# Building a minibinder around a tryptophan

A tryptophan on a beta strand is our landmark today, with a phenylalanine and a tyrosine for company. It belongs to our target, a transcobalamin-like C-terminal domain-containing protein from Burkholderia.

Here is the target: MTFRHPDQNPAVSTNNTKEGRVSHIDHQYGDLVMTNSVANQFVDWGSEFHNPPWQANDGIAIAPGVTTVFDLLTADGVSPALSPQSQGSGASLFVTALGGVEANQGGNGYWWVYFVNGQMPDVSCAVYTLQPGDSVAWDYKHYSSGLKQAVHPPLV

And here is our starting minibinder: DEERALRIIKAREFHNLLREIKRENPELLDDEEALAKIFEERFEEAEEFFKENPGADFDDFLDYLR

In silico complex, binder last:
Amino acid sequence: MTFRHPDQNPAVSTNNTKEGRVSHIDHQYGDLVMTNSVANQFVDWGSEFHNPPWQANDGIAIAPGVTTVFDLLTADGVSPALSPQSQGSGASLFVTALGGVEANQGGNGYWWVYFVNGQMPDVSCAVYTLQPGDSVAWDYKHYSSGLKQAVHPPLV
Amino acid sequence: DEERALRIIKAREFHNLLREIKRENPELLDDEEALAKIFEERFEEAEEFFKENPGADFDDFLDYLR
């Protein structure tokens, strides 16, 4: 049985991307990370506070049940860097800045809130452990707005 | 400084009060008018408390609220 595609880089050799991707992703987390052990992250500042107004980083390698929502902010798949700032620790940790945009900046009444799979957890991002396929959203929201995850327009 | 410290305390109270609302009255999360009133009143109360109690910390504020 001859594999015509591996020696010519045809459509079958596009599956080599999975093998190469796995080897490149695993080096940071040892053997805990598999090809399907990824999470997605979307950060929405809104156009008033940041340019670009959102950032999406998909397929970020995680260690299931170990990597927290807070850890994901500084993961290797996050580019440009979000440079998160925070207060507190563990169950009391909350994010105070992403991308240079601060919570309650100048008294503006906006805060960083996060969602996992469209739901706002009732725990700190530092204790929420991720599972494969989780989608995390960070929204910079005014305290008087509806506290549901913002509908993100498609990236162009 | 004290202005920066107050901004941090309000951020901490925002997250604390948001957790309480989600636990006890989750229907309010879609009521913009109620949220605005709840948070505005609590932030004003924090400003007054720390103005009158400059050595206090966040736990002292929680005790003050009950």

Every structure and outcome I describe is computed, with nothing measured at the bench. The binder has 66 residues, so any higher number belongs to the target. Initially, binder helix 1 lies across the target's Phe94 and Trp111, helix 2 meets Leu147 and Lys148, and helix 3 covers Tyr143. Each round modifies the best design so far, and substitutions carry forward only when I say so.

## Helix 1 and the strand surface

We begin with A11I/H15Q/A36K. The binder's Ala11 touches Phe94 and Trp111, His15 touches Phe94, and Ala36 meets Ser144. In the prediction, this combination seems unfavorable to binding. No reliable pose emerges, so contacts can't tell us why.

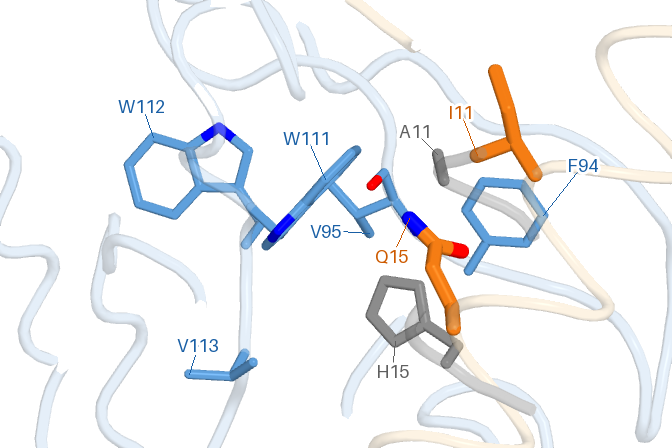
H15Q and A11I, overlaid on the earlier pose near Phe94 and Trp111, with old side chains gray, new ones orange and target residues blue. These views use one predicted model apiece and draw its polar contacts as dashes; only those that persist from model to model count as bonds in the text.

Next comes H15Q/R19F/A36K, where the additional position, Arg19, only grazes the target's Ala91 and Asp122. The change helps predicted binding, and we keep it. Phe19 lies against Asp122, Val123 and Ser124, Gln15 hydrogen-bonds to the Leu93 backbone, and Lys36 stays on Ser144. A flat ring covering that loop plausibly helps, though its effect isn't isolated.

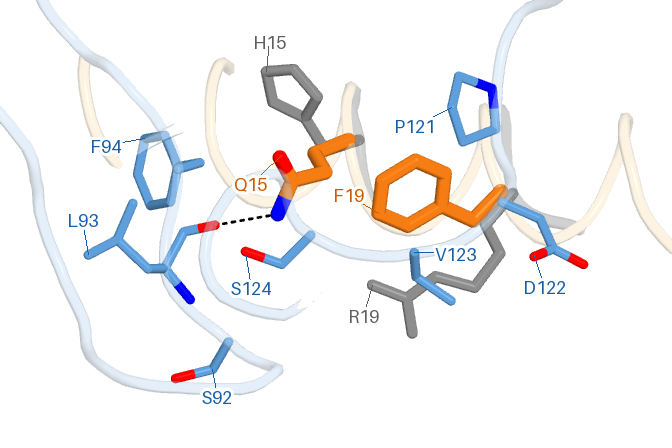
R19F and H15Q near target Leu93, Phe94 and Pro121 through Ser124.

Now take R7N/A11I/D59E. Arg7 rests on the target's Asn104 and Gly106, Ala11 on Phe94 and Trp111, and Asp59 has no steady partner. The modelled binder binds much more readily, and all three stay. Asn7 hydrogen-bonds to Asn104 and the Ala103 backbone, while Ile11 adds Thr96 and Ala103, probably filling space that alanine leaves empty. But A11I also appears in our first round, so any benefit seems to depend on its company.

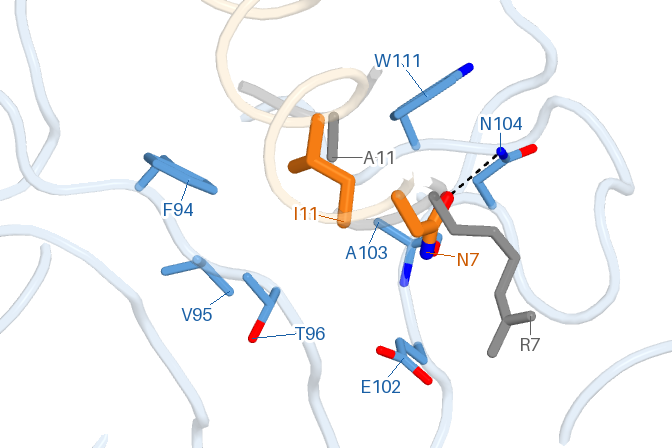
A11I and R7N among target Phe94, Thr96, Ala103, Asn104 and Trp111.

## The aromatic patch and the Asp122 loop

In E2Y/E40D/L65I, only Glu40 starts with a steady contact, leaning on the target's Tyr143 and hydrogen-bonding to it. Compared with the best design so far, the set is predicted to reduce affinity. Asp40 keeps both interactions, but Ile11 loses Thr96 and Phe19 loses Pro121, perhaps reflecting a shift in the binder's seating.

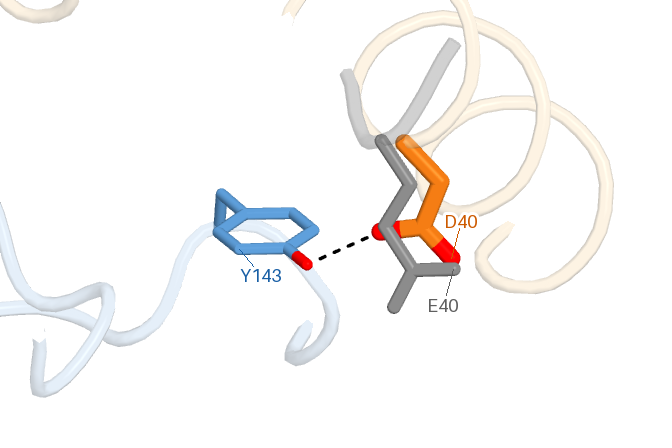
E40D beside target Tyr143.

Consider I8L/F14W/E32N. Ile8 touches Gln87 and Phe94, Phe14 spans Trp111, Val113 and Tyr143, and Glu32 meets Ser144 and Ser145. The calculation suggests much poorer binding. Asn32 gains a hydrogen bond to the Gly146 backbone, but Leu8 keeps only Gln87, and Trp14 only Trp111. Shape apparently matters more here than hydrophobic bulk.

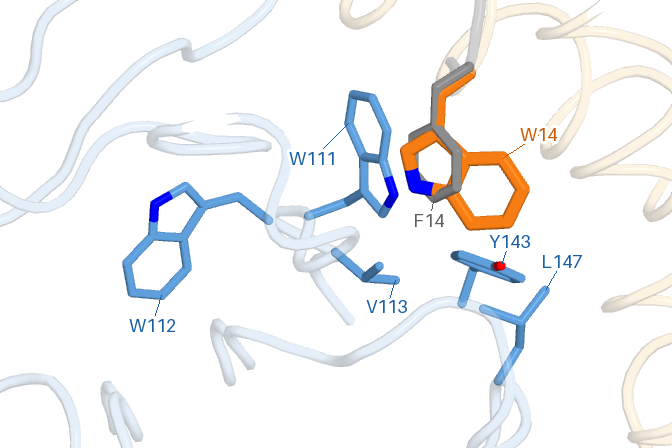
F14W near target Trp111, Val113 and Tyr143.

I11A/Q15N/F19L alters the isoleucine between Phe94 and Trp111, the glutamine bonded to Leu93, and the ring covering Pro121 through Ser124. The bottom line is far poorer predicted binding. Ala11 touches just Trp111, Asn15 loses the backbone bond, and Leu19 holds only Asp122 and Val123. These smaller side chains probably lack the reach.

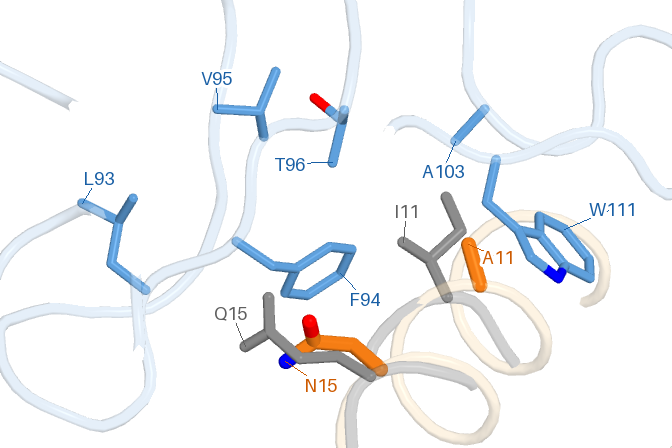
I11A and Q15N near target Leu93, Phe94, Thr96 and Trp111.

I11M/L18Y/F19V revisits Ile11 and Phe19, along with Leu18, which sits against the target's Val113, Met120 and Leu147. This looks strongly unfavorable to modelled binding. Tyr18 hydrogen-bonds to the Met120 backbone but leaves Val113, Met11 misses Thr96 and Ala103, and Val19 reaches only Asp122. The lost packing likely outweighs the new bond.

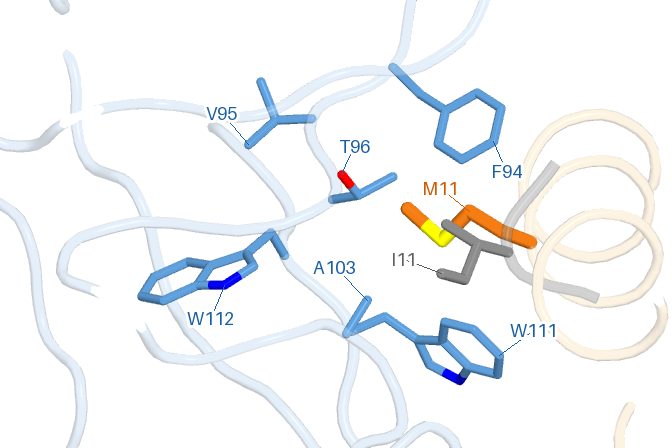
I11M among target Phe94, Thr96, Ala103 and Trp111.

With F14M/F19H/D30Q, we change the rings on Trp111 and the Asp122 loop, plus Asp30, which forms a salt bridge with the target's Lys148. The change badly hurts predicted binding. Met14 trades Val113 and Tyr143 for Gly109. His19 retains only Asp122, bonding to its backbone, and Gln30 touches Lys148 without pairing charges. Any of these losses could contribute.

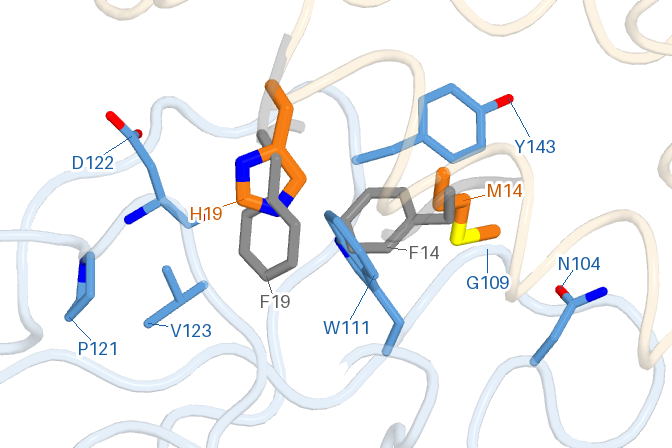
F14M and F19H near target Gly109, Trp111, Asp122 and Tyr143.

Then there is I8T/F19N/L35F. Ile8 lies on Gln87 and Phe94, Phe19 on its loop, and Leu35 on Leu147. The binder is now expected to bind far less readily, and it cannot be placed with confidence. Putting polar groups at packing positions is one possible cause.

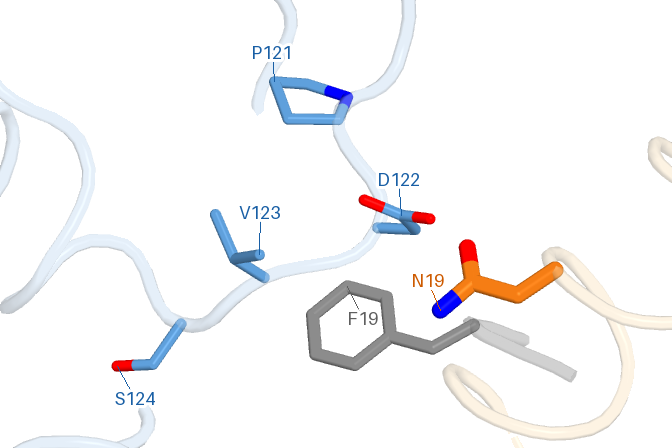
F19N beside target Pro121 through Ser124.

## From Trp111 to the Tyr143 loop

I11M/L29F/F43W involves three helices. Ile11 sits between Phe94 and Trp111, Leu29 touches Met120 and shares a backbone hydrogen bond with Leu147, and Phe43 meets Trp111 and Tyr143. The set is predicted to reduce affinity sharply. Met11 again misses Thr96 and Ala103, Phe29 loses the backbone bond, and Trp43 leaves Trp111 while hydrogen-bonding to Tyr143. Unbranched methionine may fit less snugly, though the blame can't be divided.

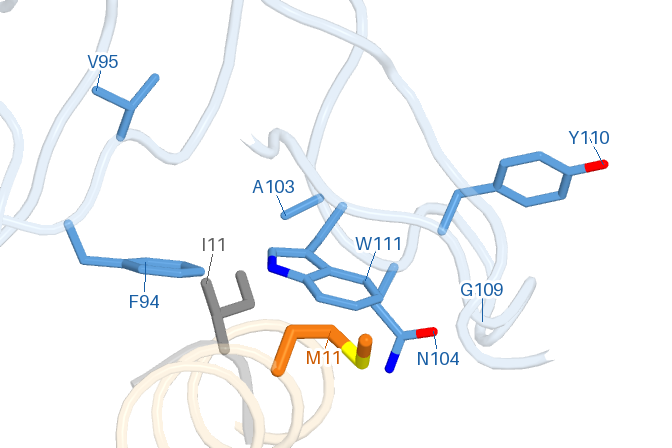
I11M near target Phe94, Asn104 and Trp111.

F14M/F19Y/L29F changes that same leucine and the rings facing Trp111 and Asp122. Modelling suggests much poorer binding. This time Phe29 keeps its backbone bond, and Tyr19 bonds to the Val123 and Ser124 backbones. However, Met14 holds only Trp111, and Ile11 slips off Thr96 and Trp111. Extra hydrogen bonds seem a poor trade for central packing.

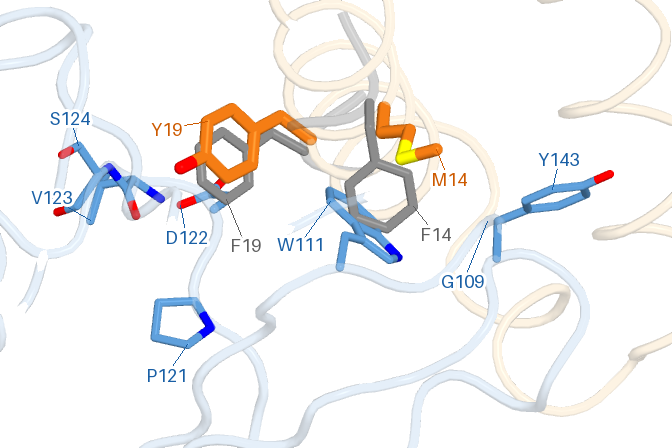
F19Y and F14M near target Trp111, Asp122, Val123 and Ser124.

R4N/D30N/E40M replaces charged residues: Arg4 pairs with the target's Glu102, Asp30 with Lys148, and Glu40 hydrogen-bonds to Tyr143. The computed verdict is far poorer binding. There is no dependable pose to inspect, but these polar links may help orient the binder.

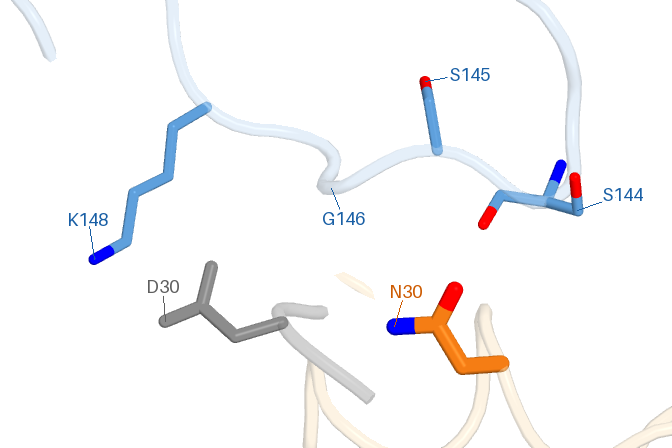
D30N, overlaid on the earlier pose near target Ser144, Gly146 and Lys148.

In F39H/E40L, both original residues lean on the target's Tyr143. The pair appears unfavorable to predicted binding. His39 keeps Tyr143 and hydrogen-bonds to Trp111, but Leu40 makes no lasting contact, and Phe14 loses Val113 and Tyr143. A looser hold around the tyrosine may be the cost.

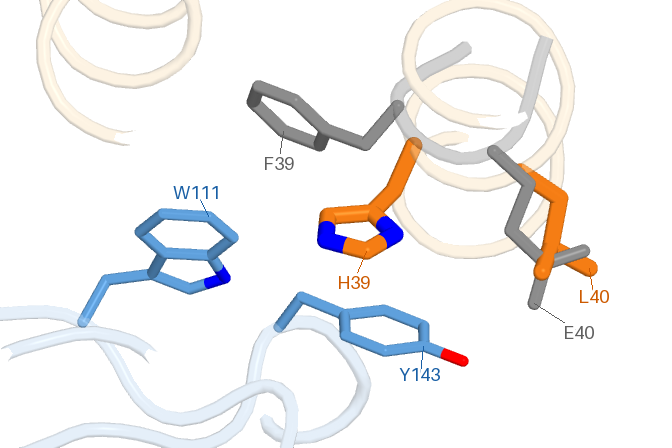
F39H and E40L beside target Trp111 and Tyr143.

Now for L18P/F43V, with Leu18 on Val113, Met120 and Leu147, and Phe43 on Trp111 and Tyr143. This severely hurts modelled binding, leaving the pose uncertain. Proline lacks the backbone NH that a helix uses for hydrogen bonding, so it may distort helix 1, while valine offers less surface than a ring.

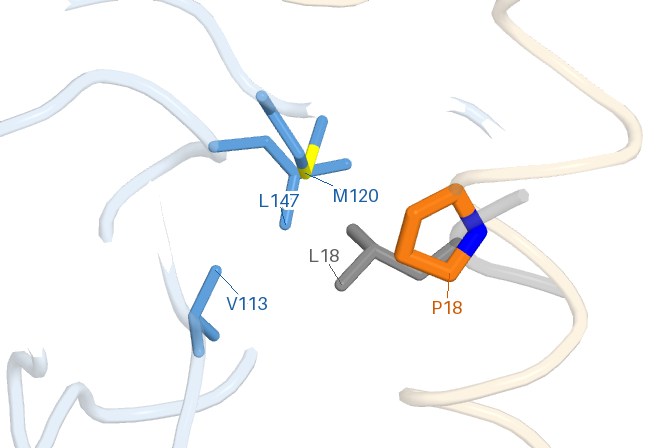
L18P near target Val113, Met120 and Leu147.

## The binder's amino terminus and outer positions

In E2Y/K10L/E45M, Lys10 touches the target's Trp111, while neither glutamate has a regular partner. The binder is predicted to bind more readily, and this becomes the best design so far. Leu10 also touches Trp111, and Tyr2 and Met45 remain unengaged. Leucine may suit the indole ring better, but a few contacts elsewhere disappear, so the gain isn't clearly explained.

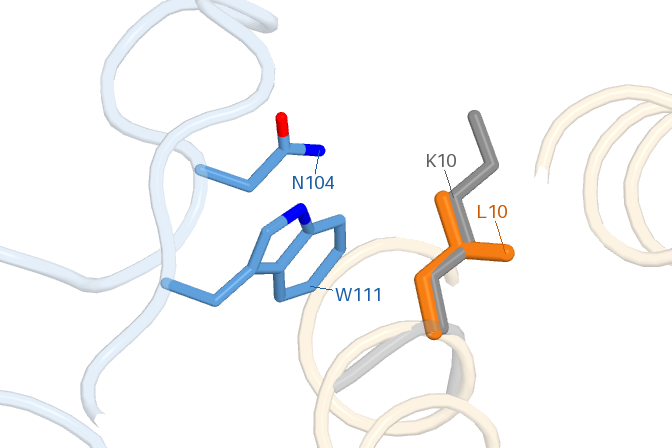
K10L beside target Asn104 and Trp111.

D1S/F58Y changes two residues with no consistent target contact. It is predicted to enhance affinity, and we keep both. Neither new side chain engages the target, although Leu18 regains Leu147, Glu32 regains Ser144, and Leu35 adds Gly146. The effect is presumably indirect.

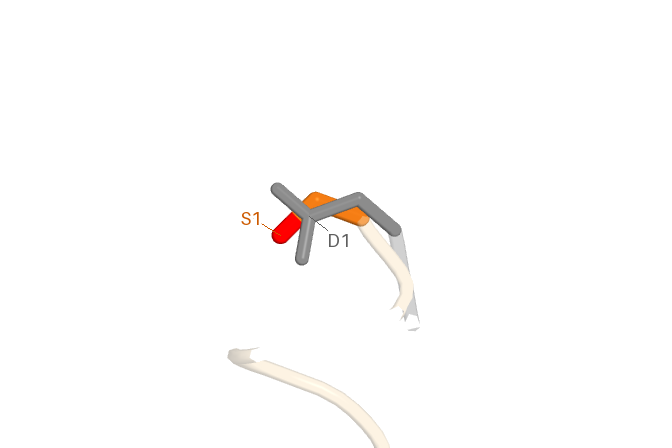
D1S, with no target residue close enough to draw.

## The central helix and the flanking loops

I11A/F19L/L65I returns to Ile11 between the target's rings and Phe19 on the Asp122 loop, while Leu65 has no steady partner. The calculation suggests much poorer binding. Ala11 gives up Thr96 and Ala103, and Leu19 gives up Pro121 and Ser124. Once again, reduced coverage is the likely reason.

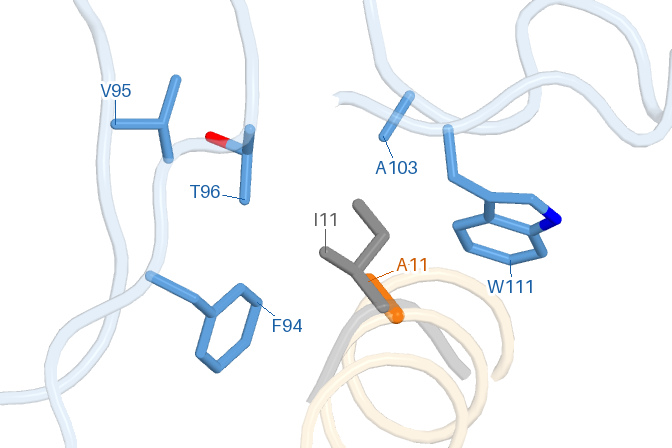
I11A among target Phe94, Thr96, Ala103 and Trp111.

For K22F/K36S, Lys22 lies along the target's Met120 and Asp122, hydrogen-bonding to the Met120 backbone, and Lys36 touches Ser144. The upshot is far weaker predicted binding, with no trustworthy pose. Phenylalanine's side chain cannot donate that hydrogen bond, which may be part of the story.

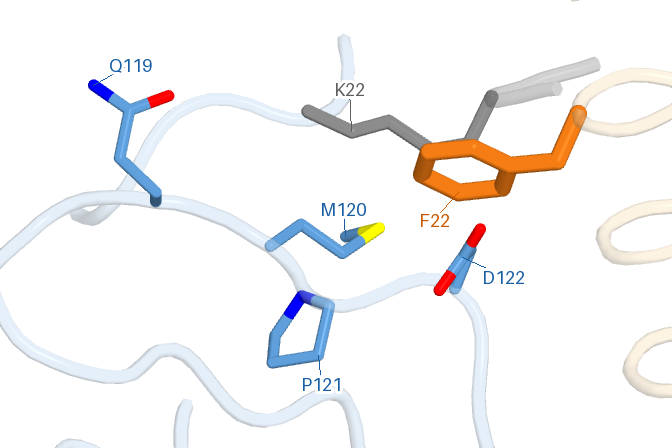
K22F beside target Gln119 through Asp122.

Take E32Q/L35I/F43I. Glu32 touches Ser144 and Ser145, Leu35 touches Gly146 and Leu147, and Phe43 rests on Trp111. The set seems unfavorable to computed binding. Gln32 keeps only Ser145, Ile35 only Leu147, and Ile43 moves to Tyr143, which loses its hydrogen bond with Glu40. Helix 3 probably sits less closely.

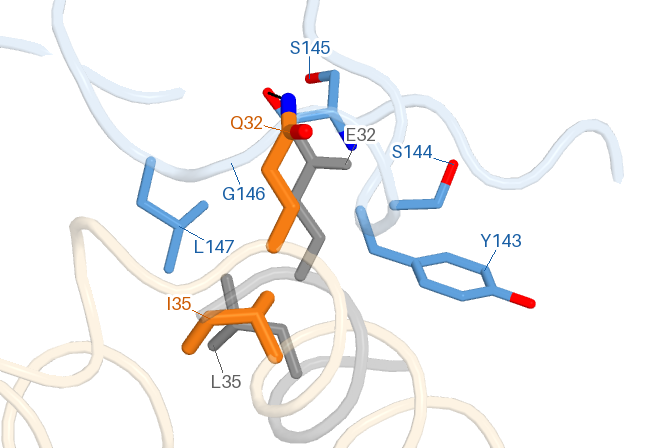
E32Q and L35I along target Tyr143 through Leu147.

## What this target wants

Our overall best design carries D1S/E2Y/R7N/K10L/A11I/H15Q/R19F/A36K/E45M/F58Y/D59E. It has a confidently modelled interface and is predicted to bind far better than the start.

Here is its sequence: SYERALNIILIREFQNLLFEIKRENPELLDDEEALKKIFEERFEMAEEFFKENPGADYEDFLDYLR

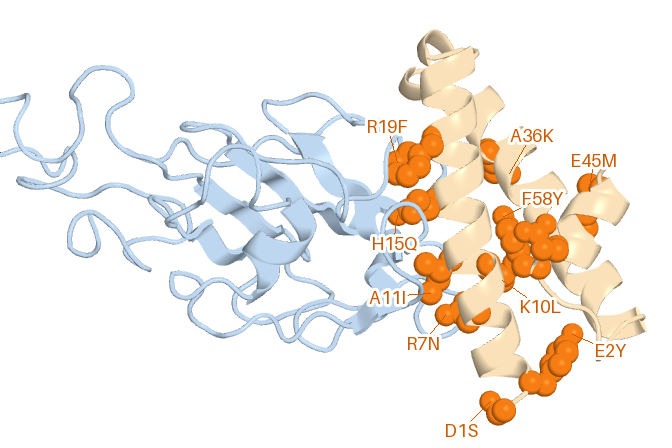
The whole final complex, with the target pale blue, the binder pale orange and side chains that differ from the start as orange spheres.

Our substitutions always come in groups, so the lessons about single positions are inferences. The predictions favor a closely fitted hydrophobic face on binder helix 1: Ile8 on the target's Phe94, Leu10 on Trp111, branched Ile11 between those rings, Phe14 across Trp111 and Val113, Leu18 on Met120, and Phe19 along the Asp122 loop. Alongside that face, they favor Leu29 and Leu35 on Leu147, Phe39 on Tyr143, and Phe43 on Trp111.

Around the rim, they favor polar side chains that reach their partners: Arg4 to Glu102, Asn7 to Ala103 and Asn104, Gln15 to the Leu93 backbone, Lys22 to the Met120 backbone, and Glu40 to Tyr143. They argue against shrinking or reshaping binder positions 11, 14 and 19, putting proline in helix 1, stripping away the rim's polar links, or giving up packing to gain a hydrogen bond.